# Fitting a minibinder to a ferredoxin

The starting design is a 65-residue helical minibinder that sits against a ferredoxin from Actinomycetes, mainly through its third and fourth helices.

Target sequence: MPTARRVIEDAGESTEELFTGVWEQRNWRNVPGPFYAGETDSMALGRMDAPDHIAYDDDLGGGFGSEFVYRQPVDAHQTENLVSGCRLELYRGYHWDGDDHWTVEAVRDWWRDRARVREWAVAIAADWGADAHPHWGYNADPVYLPHYHDAARGHRDFVAYIDDGLEGYLRGYLFWLEQRREPRDGEALPRLRGRTERSVSVPFRGRPSPW

Starting design: EIEELIEDYKKEKGDEDEDILKELKELYDKTDPKTKKKIKFVIGFFKKDLFSYEEKKETVKRLQQ

Folding the sequences together gives this model.
Amino acid sequence: MPTARRVIEDAGESTEELFTGVWEQRNWRNVPGPFYAGETDSMALGRMDAPDHIAYDDDLGGGFGSEFVYRQPVDAHQTENLVSGCRLELYRGYHWDGDDHWTVEAVRDWWRDRARVREWAVAIAADWGADAHPHWGYNADPVYLPHYHDAARGHRDFVAYIDDGLEGYLRGYLFWLEQRREPRDGEALPRLRGRTERSVSVPFRGRPSPW
Amino acid sequence: EIEELIEDYKKEKGDEDEDILKELKELYDKTDPKTKKKIKFVIGFFKKDLFSYEEKKETVKRLQQ
């Protein structure tokens, strides 16, 4: 999306230099779109500026792990918030060139596999939302409990988005990847399922969706 | 308040990172409420010995921007 380029250019050269993330290192949980997190630090600062866009994984042993983008920005204001959160990331692990990497097939694959990240998010939201952190490591101090509860709200927001709204966003993103323009009012958006899928011969199995 | 957090840091770690804490306090005294909140979180987080001195310096630099 051109919005990302405009916001980053307006933020200046020092901000542009912080976006050195590597596509091959991207967190598998990143929602398709222009922004993604590669290898990031575990300092958990990004949500302070971008709580609607950044979430944390648990890959470092159950406490705060790496960051990822769970909701892509859709306007300049949201983009500015996400960029502000990305600037705090010590390893410069974010990038905004996702539009040059995502393909229609890759987006459909991500959507097909969404149950994997959804099940993870449900589990971690329950874990980090509890009254006591189940992993007693460097983050076990009770002073961090409110921060874990905030992170768990992010995981719950992610689950809610997967269940409502994300499909619509991804269909619009497929349109953009194919057409490199915004759809007009009423214009059909690509479907996330393929055109050739057919129902199996059982009662109440669906037919392949046309779109 | 930030003075209490810095005092607790010194009780636990002595004069380690004194220049980092000084920079954070100077920024705290002149910055907006959102950045003040980040600074208080960072001071607590740095006590955990999970980050190098250079990583702490870079974090302060990012907060100043």

Binder Phe41 and Phe45 lie against a patch that includes target Met43, Leu45, Met48 and Tyr144. Binder Lys34 and Lys38 form salt bridges with target Asp49, while the fourth helix runs past target Leu90.

Every structure and outcome here comes from a prediction model, and no binding was measured. Each round alters the best design so far, called the parent.

## Round 1: T59S

Binder Thr59 packs against target Met43. What happens when it loses a methyl group?

Predicted affinity increases, and T59S is kept. Ser59 only grazes target Met43 and Leu90. Binder Phe51 now reaches Leu90, while binder Glu55 loses its hydrogen bond to target Tyr91. The smaller residue may let its neighbors settle differently.

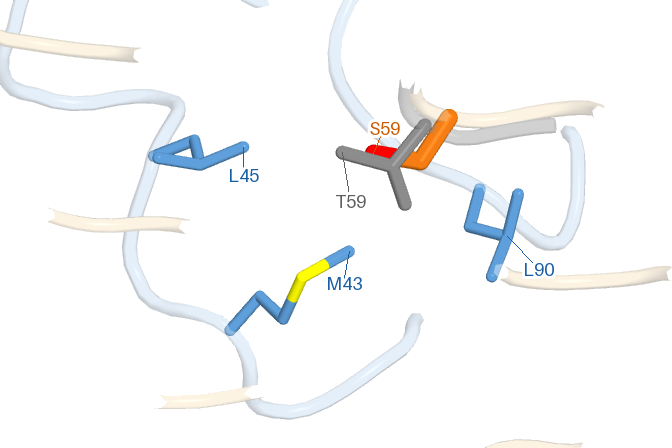
T59S beside target Met43, Leu45 and Leu90, with the old side chain gray, the new one orange and target residues blue. The close-ups each come from a single predicted structure, whose polar contacts are dashed; the text goes by what most predictions agree on, which may be fewer bonds.

## Round 2: F51A and E55Q

Binder Phe51 rests on target Met43 and Leu90, and binder Glu55 on Leu90. How does removing both a ring and a charge play out?

The pair is predicted to boost binding greatly, and both changes are carried forward. Ala51 hardly meets target Leu90, while Gln55 stays against it. Binder Lys37 gains contact with target Met48 and His147, and binder Lys38 with target Leu45. Less bulk may let the binder reseat, but neither change can be credited alone.

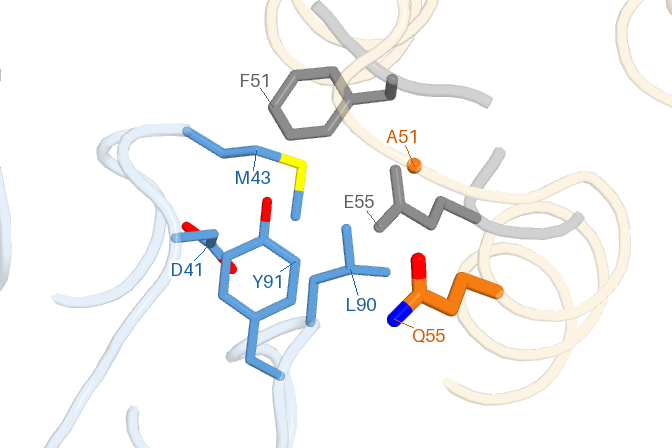
F51A and E55Q near target Asp41, Met43, Leu90 and Tyr91.

## Round 3: F41H

Binder Phe41 nestles among target Ala44, Leu45, Met48, Tyr144 and His147. Can a smaller, polar ring stand in?

Predicted affinity decreases sharply, so the parent stays. His41 hydrogen-bonds to the backbone of target Met43 but loses Ala44 and Tyr144. The new bond probably cannot repay the lost hydrophobic packing.

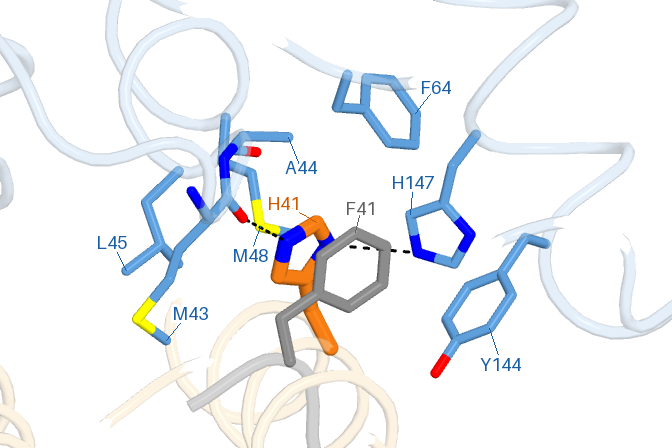
F41H among target Met43, Leu45, Met48, Tyr144 and His147.

## Round 4: L50Y and R62Y

Binder Leu50 hydrogen-bonds through its backbone to target Tyr91. Binder Arg62 touches target Leu18 and bonds to the backbone of target Arg87, Glu89 and Leu90. What do tyrosines do here?

The variant badly underperforms in silico and is dropped. Tyr50 keeps the backbone bond, while Tyr62 lies against target Arg87 and Leu88 without arginine's hydrogen bonds. That loss may matter, though either change could be responsible.

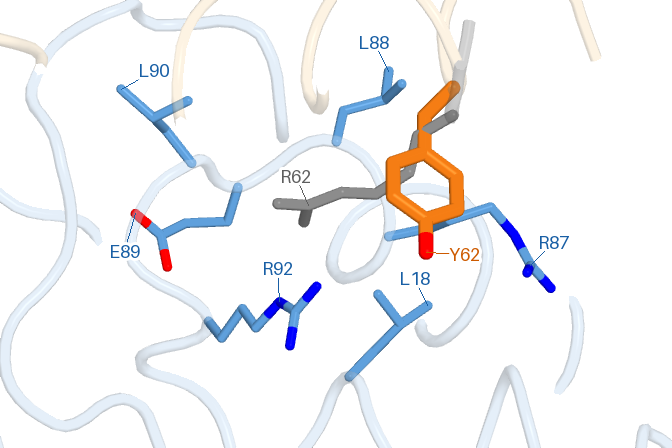
R62Y near target Leu18, Arg87, Leu88, Glu89 and Leu90.

## Round 5: F41H and F45Y

Binder Phe41 fills the patch around target Met48, and binder Phe45 now covers target Asp41, Ser42, Met43 and Leu90. What if both rings become more polar?

This design is far less likely to bind, by the model, and is set aside. His41 bonds to target His147 and the Met43 backbone. Tyr45 bonds to target Tyr91 but leaves Leu90. F41H is costly alone, so tyrosine's share is unclear.

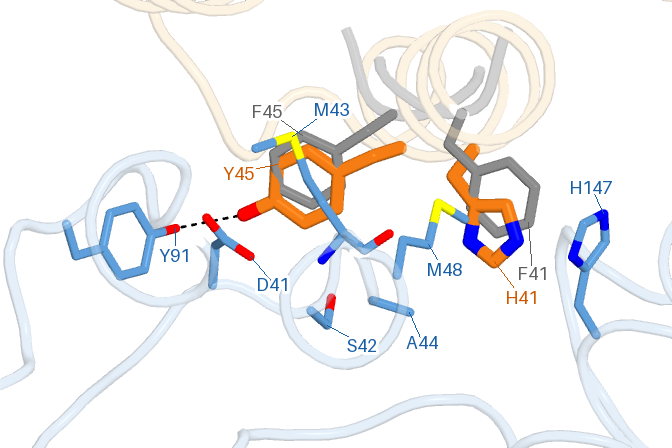
F41H and F45Y with target Met43, Met48, Tyr91 and His147.

## Round 6: Q55I and R62W

Binder Gln55 touches target Leu90, and binder Arg62 bonds to the backbone nearby. Do hydrophobic replacements suit them?

Predicted affinity decreases steeply, and the parent stands. The model cannot place this variant reliably, so there are no contacts to interpret. Tryptophan might crowd the site, but its effect is inseparable from isoleucine's.

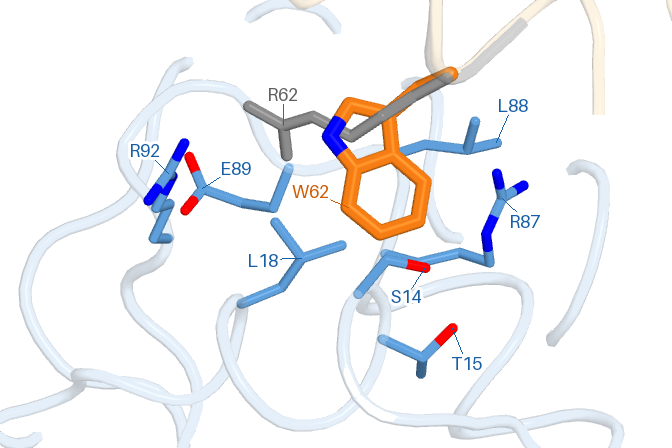
R62W laid onto the parent's pose, near target Leu18, Arg87 and Arg92.

## Round 7: V42I and F45H

Binder Val42 leans on target Leu45, close to where binder Phe45 spans target Asp41 to Met43 and Leu90. What follows from enlarging one and making the other polar?

Together they are predicted to diminish binding greatly, and neither is kept. Ile42 still meets target Leu45, but His45 retains only Met43. Reduced coverage at position 45 is the likelier cause.

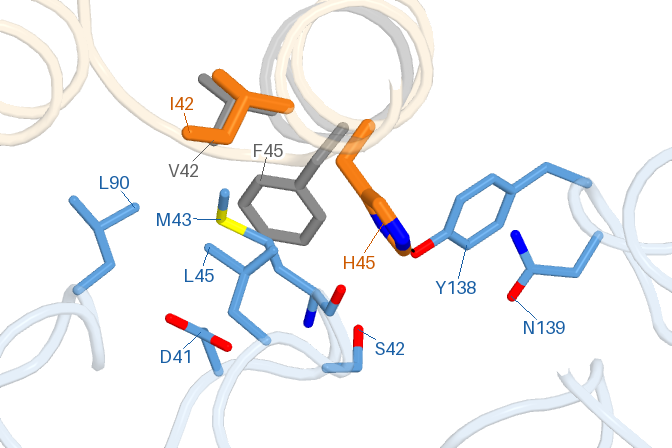
V42I and F45H near target Ser42, Met43, Leu45 and Leu90.

## Round 8: V42F and F45Y

Binder Val42 touches target Leu45, and binder Phe45 covers Met43 and its neighbors. Is there room for both to grow?

The variant falls far below the parent in silico and is discarded. No dependable pose emerges. Crowding is plausible, but no contacts are available to show it.

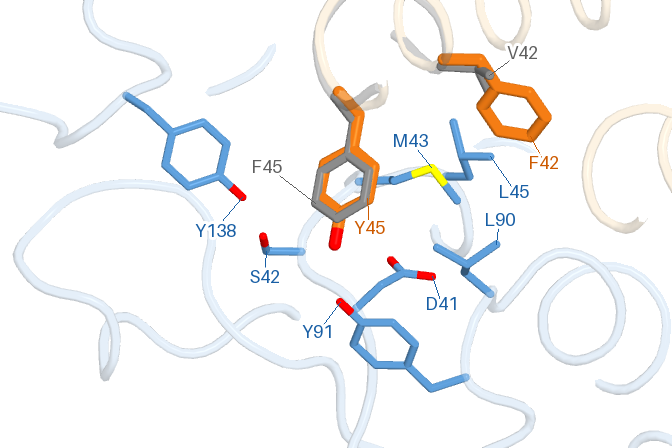
V42F and F45Y laid onto the parent's pose, near target Met43, Leu45 and Tyr91.

## Round 9: F45L

Binder Phe45 lies across target Asp41, Ser42, Met43 and Leu90. Is leucine, also hydrophobic, an equivalent?

Predicted affinity decreases greatly, so Phe45 stays. The binder's placement becomes uncertain. Because this change comes alone, it suggests that the site needs phenylalanine's broad, flat shape as well as its hydrophobicity.

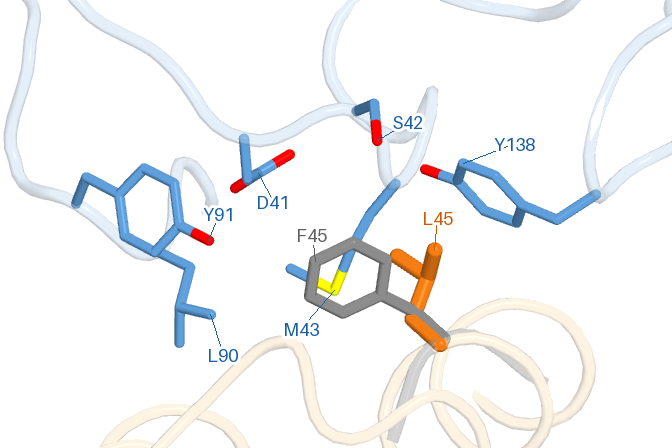
F45L laid onto the parent's pose, near target Ser42, Met43 and Leu90.

## Round 10: G44L

Binder Gly44 makes no lasting contact with the target in the parent. What does adding a side chain do?

G44L is predicted to boost binding and joins the parent. Leu44 packs against target Asp141, Val143 and Tyr144, although binder Val42 leaves target Leu45. Leucine probably covers unused surface, and it also favors a helix more than glycine does.

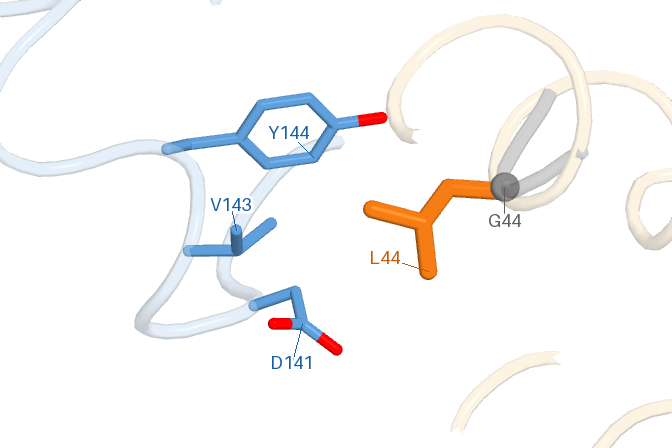
G44L beside target Asp141, Val143 and Tyr144.

## Round 11: F45M and L50N

Binder Phe45 touches target Ser42, Met43 and Leu90. Binder Leu50 rests on target Tyr138 and bonds through its backbone to Tyr91. How do a flexible chain and a small amide compare?

The variant is much less likely to bind, by the model, and is not kept. Met45 touches target Met43 and Phe64, while Asn50 merely brushes Ser42. Binder Lys34 also loses its salt bridge to target Asp49. Either change may unseat the interface.

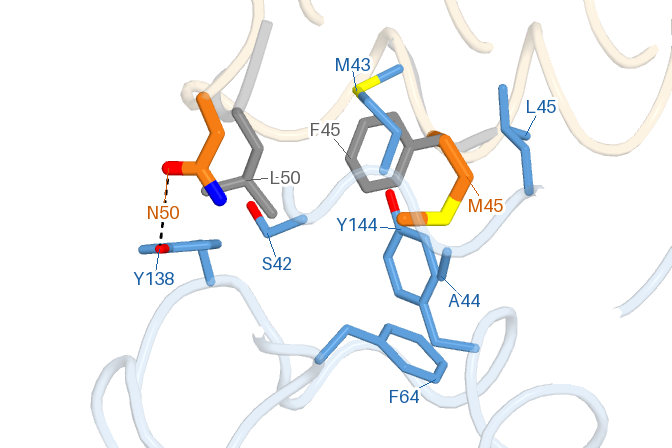
F45M and L50N, with the parent laid onto the new pose, near target Ser42, Met43, Phe64 and Tyr138.

## Round 12: R62M

Binder Arg62 touches target Leu18 and bonds to the backbone of target Arg87 and Glu89, close to the like-charged Arg92. What does a long, neutral side chain do?

Predicted affinity is essentially unchanged, and the parent keeps Arg62. Met62 packs on target Leu18 and Arg87, bonding to the latter through its own backbone. Binder Glu58 gains a salt bridge with target Arg92. Arginine's side-chain bonds thus seem replaceable, perhaps offset by packing and reduced repulsion, so their loss alone may not explain round 4.

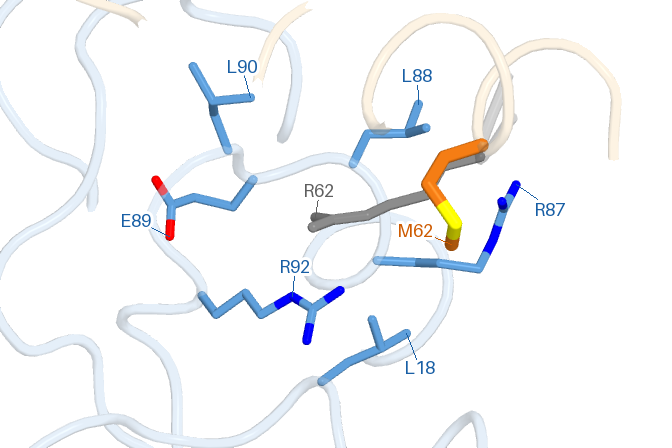
R62M near target Leu18, Arg87, Glu89 and Arg92.

## Round 13: F41T

Binder Phe41 still contacts target Ala44, Leu45, Met48, Tyr144 and His147. Can a short, branched residue serve?

F41T is predicted to diminish binding sharply and is dropped. Thr41 keeps only target Met48 and His147, and binder Lys37 loses its hold on His147. Like histidine, threonine appears too small and polar for this patch.

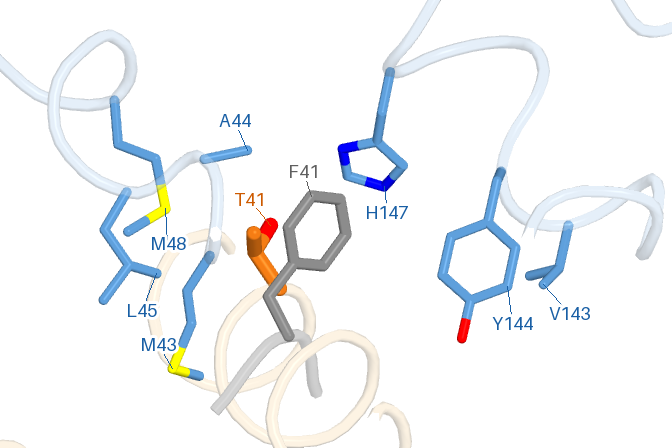
F41T among target Ala44, Leu45, Met48, Tyr144 and His147.

## Round 14: L44F

Binder Leu44 sits against target Asp141, Val143 and Tyr144. How does an aromatic ring fare there?

It underperforms in silico, so Leu44 remains. Phe44 touches only target Tyr144. The rigid ring probably follows this surface less closely than leucine's branched tip.

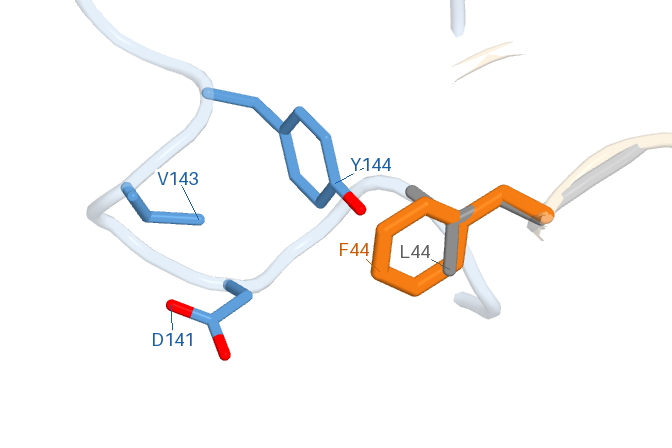
L44F beside target Asp141, Val143 and Tyr144.

## Round 15: E58V and R62K

Binder Glu58 scarcely reaches target Arg92, while binder Arg62 meets target Leu18 and the backbone of Arg87 and Glu89. What comes of removing the acid and swapping one base for another?

Predicted affinity decreases greatly, and the parent is retained. The model settles on no reliable pose. Losing Glu58 may leave a positive charge uncompensated near target Arg92, and valine is a poor helix former, but the cause is unresolved.

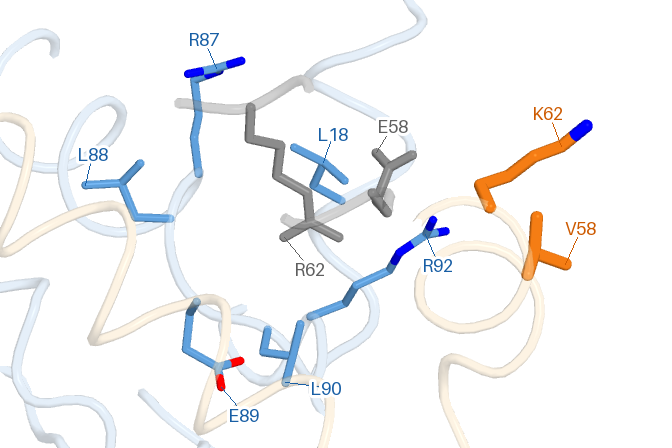
E58V and R62K laid onto the parent's pose, near target Leu18, Arg87, Glu89 and Arg92.

## What this target wants

The best design comes from round 10 and carries G44L, F51A, E55Q and T59S. It far outperforms the start in silico, with a confidently modelled interface.

Final design: EIEELIEDYKKEKGDEDEDILKELKELYDKTDPKTKKKIKFVILFFKKDLASYEQKKESVKRLQQ

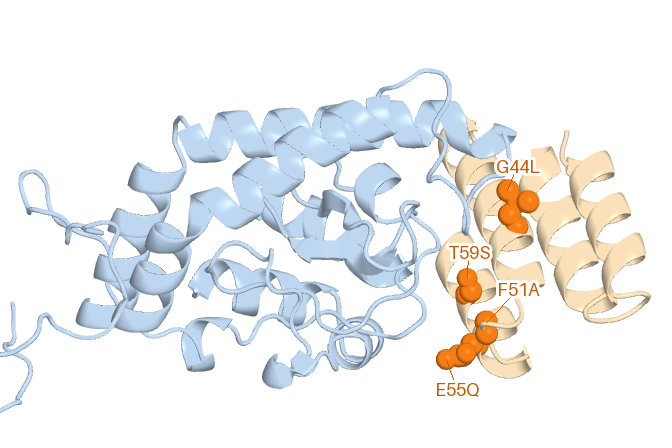
The final complex, with the target pale blue, the binder pale orange and side chains that differ from the start as orange spheres.

The predictions favor a hydrophobic core on the binder's third helix: Phe41 against target Leu45, Met48, Tyr144 and His147, Phe45 across target Ser42, Met43 and Leu90, and Leu44 against target Val143 and Tyr144. Around it, binder Lys34 and Lys38 pair with target Asp49, and binder Leu50 meets target Tyr138 and Tyr91.

Near target Leu90, the model prefers a small serine at binder position 59, and alanine at 51 together with neutral glutamine at 55. Position 62 accepts a long, flexible arginine or methionine against target Leu18. Aromatics and lysine there fare poorly, though only tried alongside other changes.

The predictions argue against smaller, polar residues at binder position 41, replacing Phe45, and exchanging Leu44 for phenylalanine. At the core, new hydrogen bonds do not appear to make up for lost packing.